The target was a TonB C-terminal domain-containing protein from Hyphomonadaceae.

Target sequence: MKHKEPVADTHQQGVVKVWFQIDPAGHILEQRIETSSGHALLDKATLNLLRAASPLPPPPAELHATDLTFTVPIDYSLN

Starting nanobody, numbered sequentially along the chain: QVQLQESGGGLVQAGGSLRLSCAASGTISSINSMGWYRQAPGKEREFVATILRNGMLLYADSVKGRFTISRDNAKNTVYLQMNSLKPEDTAVYYCAVVVRNPGSPDEYYSYWGQGTQVTVSS

Here is the predicted structure of the unmutated complex.
């Protein structure tokens, strides 16, 4: 019952690879799991944590790519 | 206004290490998140690493395991420890920060440094 919080009570480890797109102010427009950790709860929690931490620091304008997309692994190995 | 000062770039041999710093100054209430981007000549910009407001660390696949991002909130400074450097890490590295408005938690401002050159020779 107290296990509703996605991070504290799981013993799940793994790497979640997440794709996401930001606007020029750093707010997440879209996100999805690119490669699952093998654990659906960990995958879902990763997306929720990423969106809640928005906005992300956007790149400088002169470095701006047209779509501002990122694919990043997020590692939950005993940390 | 917030100003960013990057430092720690330079020339290093492959396999070497550098530590980049980005210190924020000016009218700062709270740095929300901080990160690094880089651009090599003739290439598009590349995301390097970000430390988010909830402590989540994001790294590009190309640097994971070799680079470590960290922050010192008392100094409003973000660091990038770069180990096991390779020639393909050669680029201008840019600090980026998002600052939260002290009077309006829904308002955020983005700031960027001028860039610092990192050159890794083979």
């Amino acid at each position: 019952m107290k296990h509703k919080e996605p991070v504290a009570d799981t013993h799940q480890q793994g790497v979640v690879k997440v794709w996401f797109q930001i606007d020029p102010a750093g707010h997440i427009l879209e996100q999805r799991i690119e490669t699952s950790s093998g654990h659906a709860l960990l995958d879902k929690a990763t997306l929720n944590l990423l969106r809640a931490a928005s906005p992300l620091p956007p790149p400088p304008a002169e470095l701006h790519a047209t779509d501002l997309t990122f694919t990043v692994p997020i590692d939950y190995s005993l940390n | 206004q917030v100003q960013l000062q990057e430092s720690g770039g330079g020339l290093v041999q492959a396999g070497g290490s550098l530590r980049l710093s980005c210190a924020a100054s000016g009218t700062i209430s709270s740095i929300n998140s901080m990160g690094w981007y880089r651009q090599a000549p003739g290439k598009e910009r590349e995301f390097v690493a970000t430390i988010l407001r909830n402590g989540m660390l994001l790294y590009a696949d190309s640097v994971k395991g070799r680079f470590t991002i960290s922050r010192d909130n008392a100094k409003n400074t973000v660091y990038l420890q770069m180990n096991s450097l390779k020639p393909e890490d050669t680029a201008v590295y840019y600090c980026a920060v998002v600052v939260r408005n002290p009077g309006s938690p829904d308002e955020y401002y983005s700031y960027w440094g001028q860039g610092t050159q990192v050159t890794v020779s083979s």

All structures and binding effects described here were computed, not measured.

## Variant 1: L58G, S110K

Binder Leu58 in CDR2 packed against target Phe20 and Ile74, and Ser110 in CDR3 against target Pro58. The variant was expected to be a much weaker binder than its parent, the starting design. It had no reliable binding pose. Glycine probably left hydrophobic surface uncovered, while lysine may have crowded the proline.

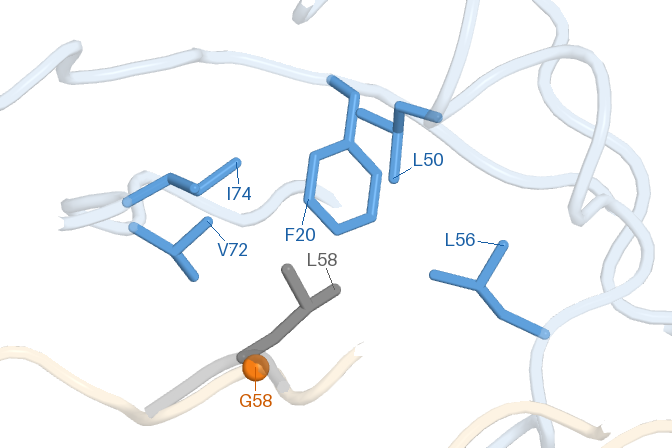
L58G on the parent's pose near target Phe20 and Ile74, with the old side chain gray, the new orange and target residues blue. Throughout, dashed lines are the polar contacts of just the one model drawn; a bond that most other predictions lack is treated as absent in the text.

## Variant 2: Y59F, S110G

Binder Tyr59 in CDR2 only grazed target Val72 and Pro73, while Ser110 lay against target Pro58. A weaker binder was expected. Phe59 remained peripheral and Gly110 made no steady contact. Binder Val98 gained target Pro55, but binder Arg45 lost target Pro59. Reduced packing on these prolines may explain the decline.

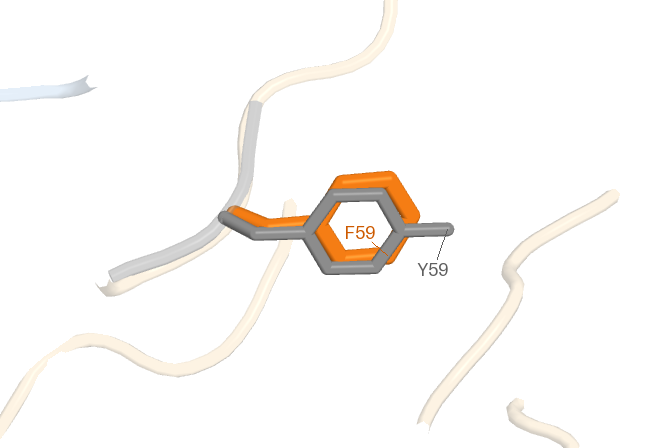
Y59F, with no target residue close enough to draw.

## Variant 3: G35L, T50H

Binder Gly35 in CDR1 barely reached target Pro57, on which Thr50 in CDR2 packed. This pair was expected to make a far weaker binder. No dependable pose emerged, perhaps because the larger side chains filled the proline's space.

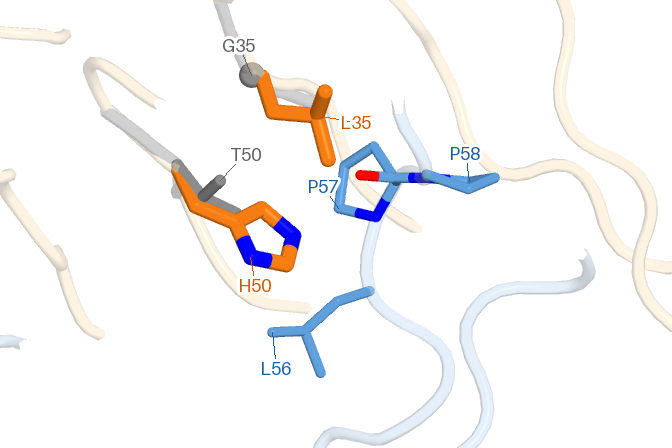
T50H and G35L on the parent's pose, near target Leu56, Pro57 and Pro58.

## Variant 4: G35S, Y108T

Binder Gly35 bordered target Pro57, and Tyr108 in CDR3 rested on target Pro55. Again a much weaker binder was expected, and its placement was uncertain. Threonine removed an aromatic ring well suited to proline packing, though even serine may have been too large at 35.

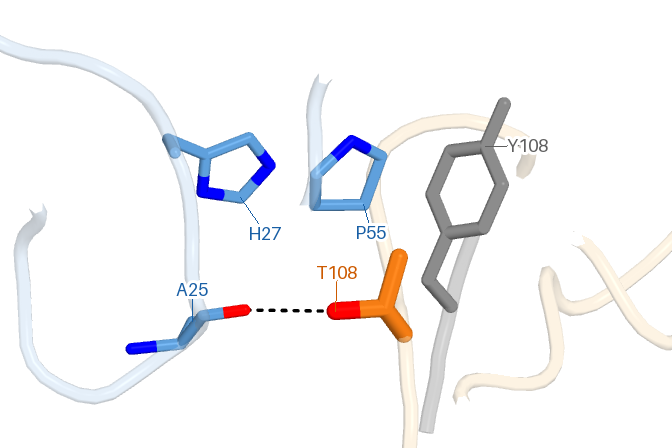
Y108T near target Ala25, His27 and Pro55.

## Variant 5: N32L, S33Q

In CDR1, binder Asn32 and Ser33 hydrogen-bonded to the backbone of target Pro55, and Ser33 also packed on target Pro57. The variant was expected to bind far more weakly. It could not be placed confidently. Leucine's side chain cannot hydrogen-bond, and glutamine may have been too long.

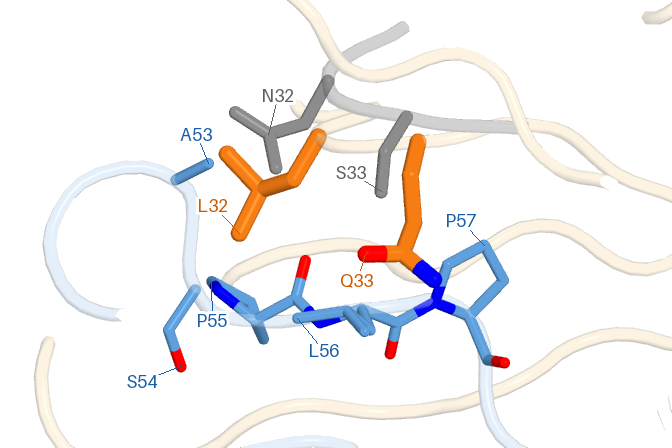
S33Q and N32L on the parent's pose, beside target Ala53 through Pro57.

## Variant 6: S33W, M34V

Binder Ser33 contacted target Pro55 and Pro57, while neighboring Met34 only brushed the latter. The expectation was a much weaker binder, with no settled pose. Tryptophan probably overfilled the site, and valine may have disturbed the nanobody core, where this methionine usually points.

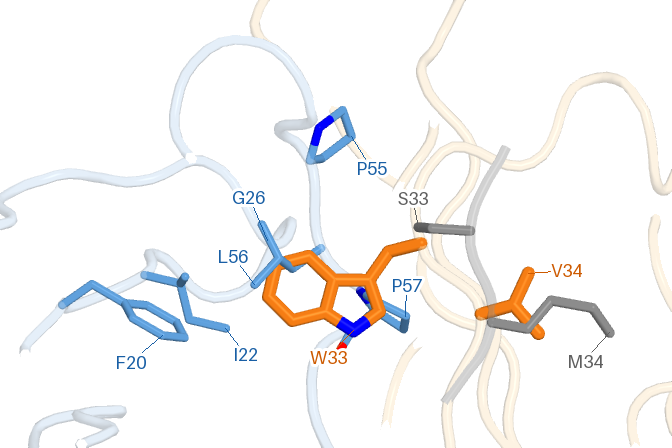
S33W and M34V on the parent's pose, near target Pro55, Leu56 and Pro57.

## Variant 7: N32V, L52D

Binder Asn32 bonded to the backbone of target Pro55, and Leu52 in CDR2 covered target Ala53 and Leu56. The edits were expected to give a far weaker binder. No credible pose was found. Burying aspartate against nonpolar residues was a plausible cost, although valine may have contributed.

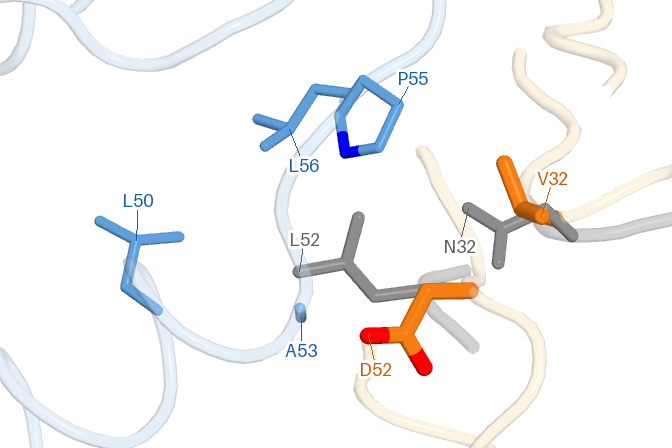
L52D and N32V on the parent's pose, near target Ala53, Pro55 and Leu56.

## Variant 8: N32S, V97G

Binder Asn32 hydrogen-bonded to target Pro55, and Val97 in CDR3 only skirted target Pro57. This variant was expected to be a stronger binder and became the parent. Ser32 made no steady contact, and Gly97 remained marginal. Binder Ser33 lost its hydrogen bond to target Pro55, and binder Trp112 its packing on target Pro58. The contacts did not explain the gain, though smaller residues may have eased crowding.

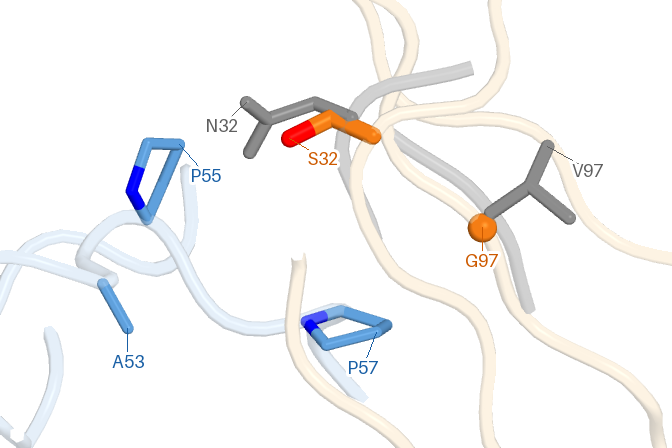
N32S and V97G near target Ala53, Pro55 and Pro57.

## Variant 9: S33N, N54S

Binder Ser33 now only packed on target Pro57, while Asn54 in CDR2 hydrogen-bonded to the backbone of target Leu49. A much weaker binder was expected. Asn33 added backbone bonds to target Ala53 and Pro55, and binder Leu58 gained target Val72, but Ser54 lost steady contact. Binder Arg53 released target Ala53 and Ser54, and binder Met56 released target Leu50. A loosened CDR2 apparently outweighed the gains.

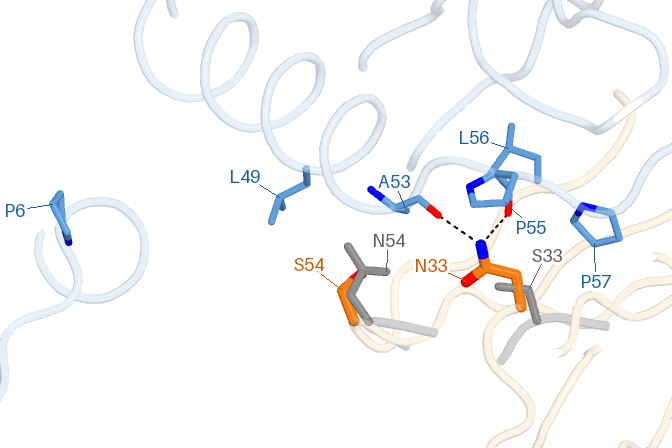
S33N and N54S near target Leu49, Ala53, Pro55 and Pro57.

## Variant 10: S33I, Y59F

Binder Ser33 sat against target Pro57, and Tyr59 at the fringe of target Val72 and Pro73. The variant was expected to be far weaker than its parent and lacked a trustworthy pose. Branched isoleucine may have fitted poorly beside the proline.

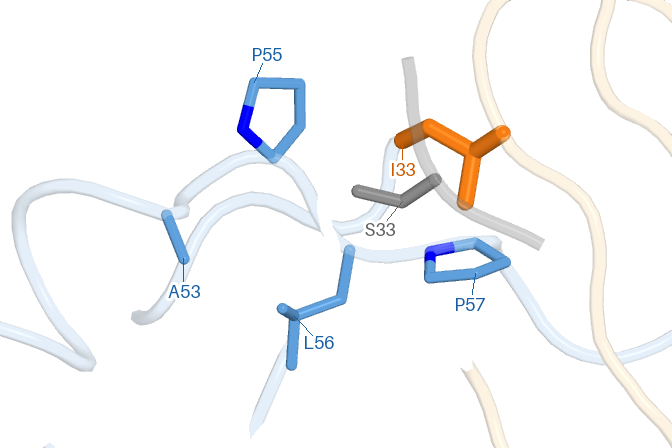
S33I near target Ala53, Pro55, Leu56 and Pro57.

## Variant 11: S33V, G97N

Binder Ser33 packed on target Pro57, which Gly97 scarcely touched. Here too a much weaker binder was expected, with no convincing pose. Both edits added volume around the same proline, again suggesting limited room.

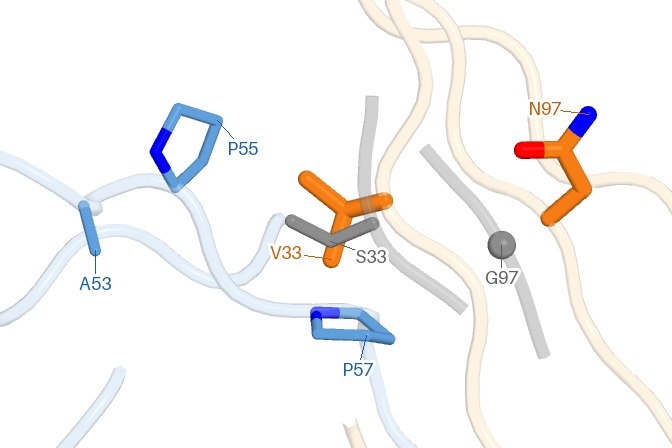
S33V and G97N near target Ala53, Pro55 and Pro57.

## Variant 12: M34E, T50Q

In this parent, binder Met34 and Thr50 both only grazed target Pro57. The pair was expected to yield a far weaker binder, and its pose was unresolved. Glutamate may have put charge into the core, while glutamine, like histidine earlier, may have been too large at 50.

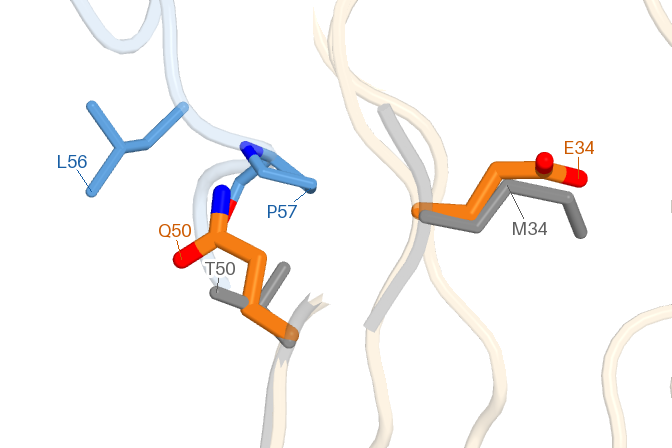
T50Q and M34E on the parent's pose, near target Leu56 and Pro57.

## Variant 13: T50N, Y59V

Binder Thr50 barely reached target Pro57, and Tyr59 barely reached target Val72 and Pro73. A stronger binder was expected, and these edits were carried into the new parent. Asn50 packed on the proline, while Val59 stayed peripheral. Binder Asn54 gained target Ala53 and binder Leu58 gained target Val72, although binder Lys64 lost target Pro73. CDR2 seemed to sit more snugly, but neither edit was tested alone.

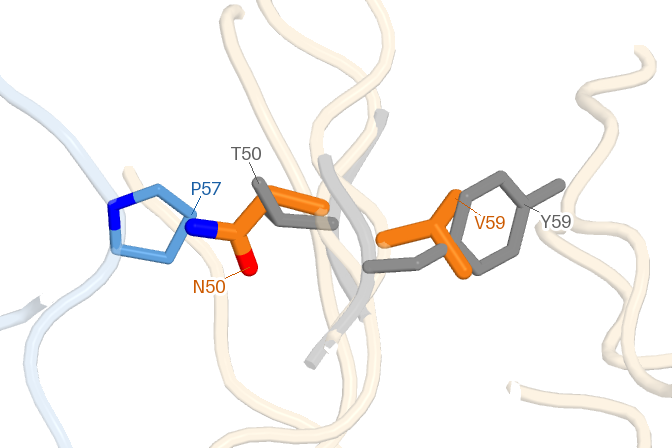
T50N and Y59V near target Pro57.

## Variant 14: N54Y, G97W

Binder Asn54 bonded to the backbone of target Leu49 and packed on target Ala53, while Gly97 bordered target Pro57. The result was expected to be a much weaker binder. No reliable pose remained, probably because large rings displaced a short hydrogen-bonding side chain and crowded the proline.

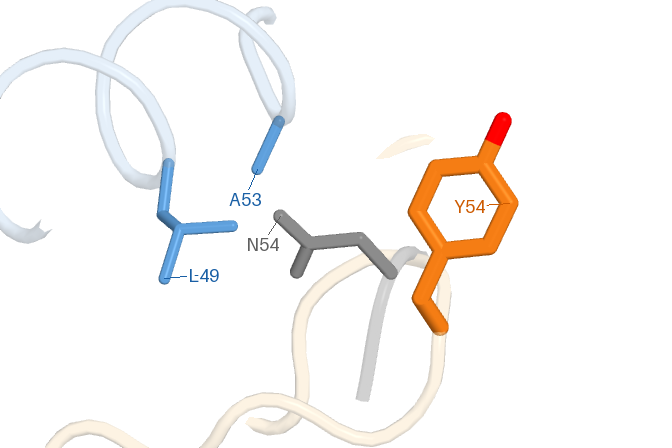
N54Y on the parent's pose, near target Leu49 and Ala53.

## Variant 15: N54G, V59Y

Binder Asn54 held target Leu49 and Ala53, and Val59 lay at the edge of target Val72 and Pro73. This variant was expected to be a weaker binder. Gly54 made no steady contact, Tyr59 stayed marginal, and binder Leu58 lost target Val72. Binder Arg45, Lys64 and Val98 gained contacts with target Leu63, Pro73 and Pro57, respectively, but these apparently did not replace the hydrogen bond from 54.

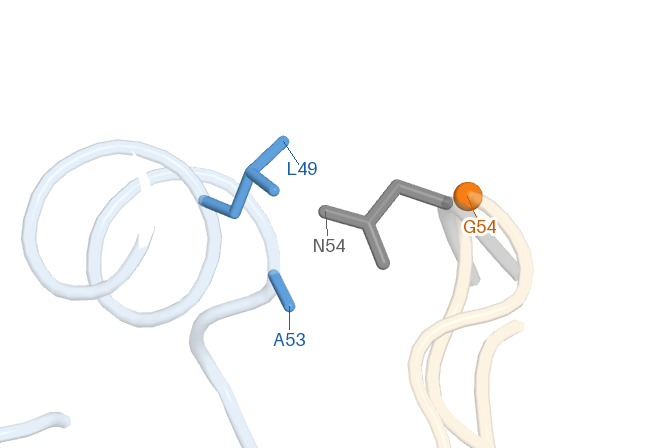
N54G near target Leu49 and Ala53.

## Variant 16: N54D, G97L

Binder Asn54 engaged target Leu49 and Ala53, and Gly97 just brushed target Pro57. A far weaker binder was expected. Asp54 kept the packing but lost the hydrogen bond, consistent with a carboxylate being unable to donate to a backbone carbonyl. Leu97 remained marginal, though binder Val98 gained target Pro57.

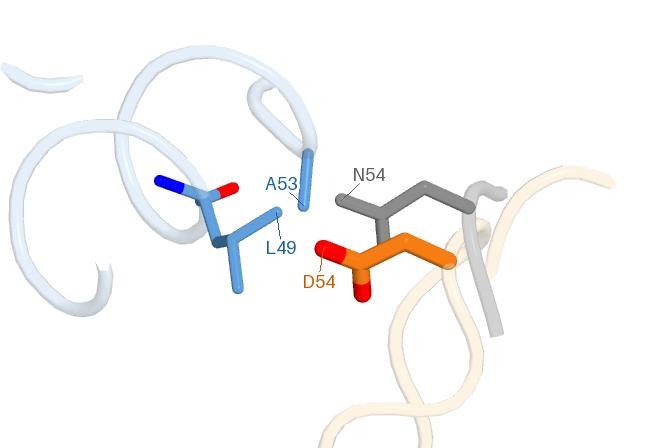
N54D near target Leu49 and Ala53.

## Variant 17: R53Q, S110D

Binder Arg53 in CDR2 hydrogen-bonded to the backbone of target Ala52 and Ser54 and packed on target Ala53. Binder Ser110 rested on target Pro58. The variant was expected to bind much more weakly and had no dependable pose. Glutamine lacks arginine's reach, and aspartate may have suited the nonpolar proline poorly.

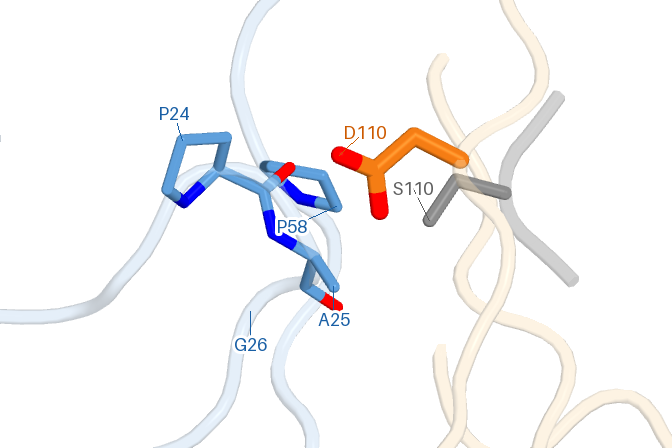
S110D on the parent's pose, near target Pro24, Ala25, Gly26 and Pro58.

## The final design

Variant 13 was the best overall, carrying N32S, T50N, Y59V and V97G. It was expected to be a much stronger binder than the starting design, although its modelled interface was only moderately confident.

Final sequence: QVQLQESGGGLVQAGGSLRLSCAASGTISSISSMGWYRQAPGKEREFVANILRNGMLLVADSVKGRFTISRDNAKNTVYLQMNSLKPEDTAVYYCAGVVRNPGSPDEYYSYWGQGTQVTVSS

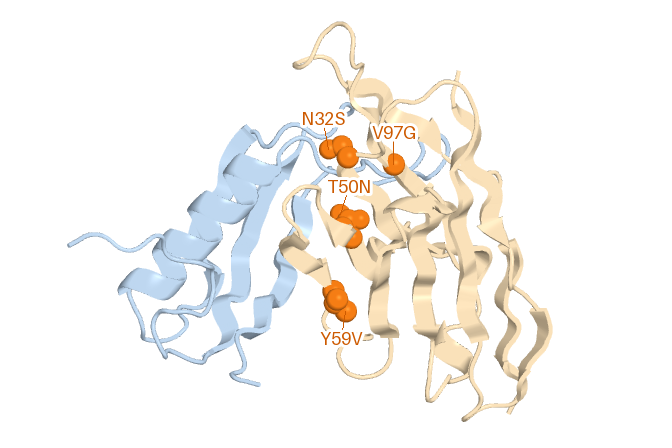
The final complex, with the target pale blue, the binder pale orange and side chains that differ from the start as orange spheres.

## What the target wants

Because every variant combined edits, preferences at single positions remained inferences. The predictions favored covering the target's proline-rich loop, Pro55 to Pro60, with aromatic binder residues (Tyr37, Tyr94, Tyr108 and Trp112) and compact ones (Ser33, Asn50 and Ser110). Leaving room around target Pro57, with glycine at binder 35 and 97, was also favored.

Binder Phe47, Leu52, Met56 and Leu58 supplied nonpolar packing for a target surface that included Phe20, Leu49, Leu50, Leu56, Phe70, Val72 and Ile74. Along the target's backbone from Leu49 to Ser54, the predictions favored the hydrogen-bond donors of binder Arg53 and Asn54. Binder Lys64 formed a salt bridge with target Asp75, though it was never varied. Serine at binder 32 and valine at 59 accompanied predicted gains with little direct contact.

The predictions disfavored enlarging binder 33, 35 or 97, placing histidine or glutamine at 50, and replacing Met34, Arg53 or Asn54. They also disfavored stripping side chains from 58 or 108 and introducing charge at 52 or 110.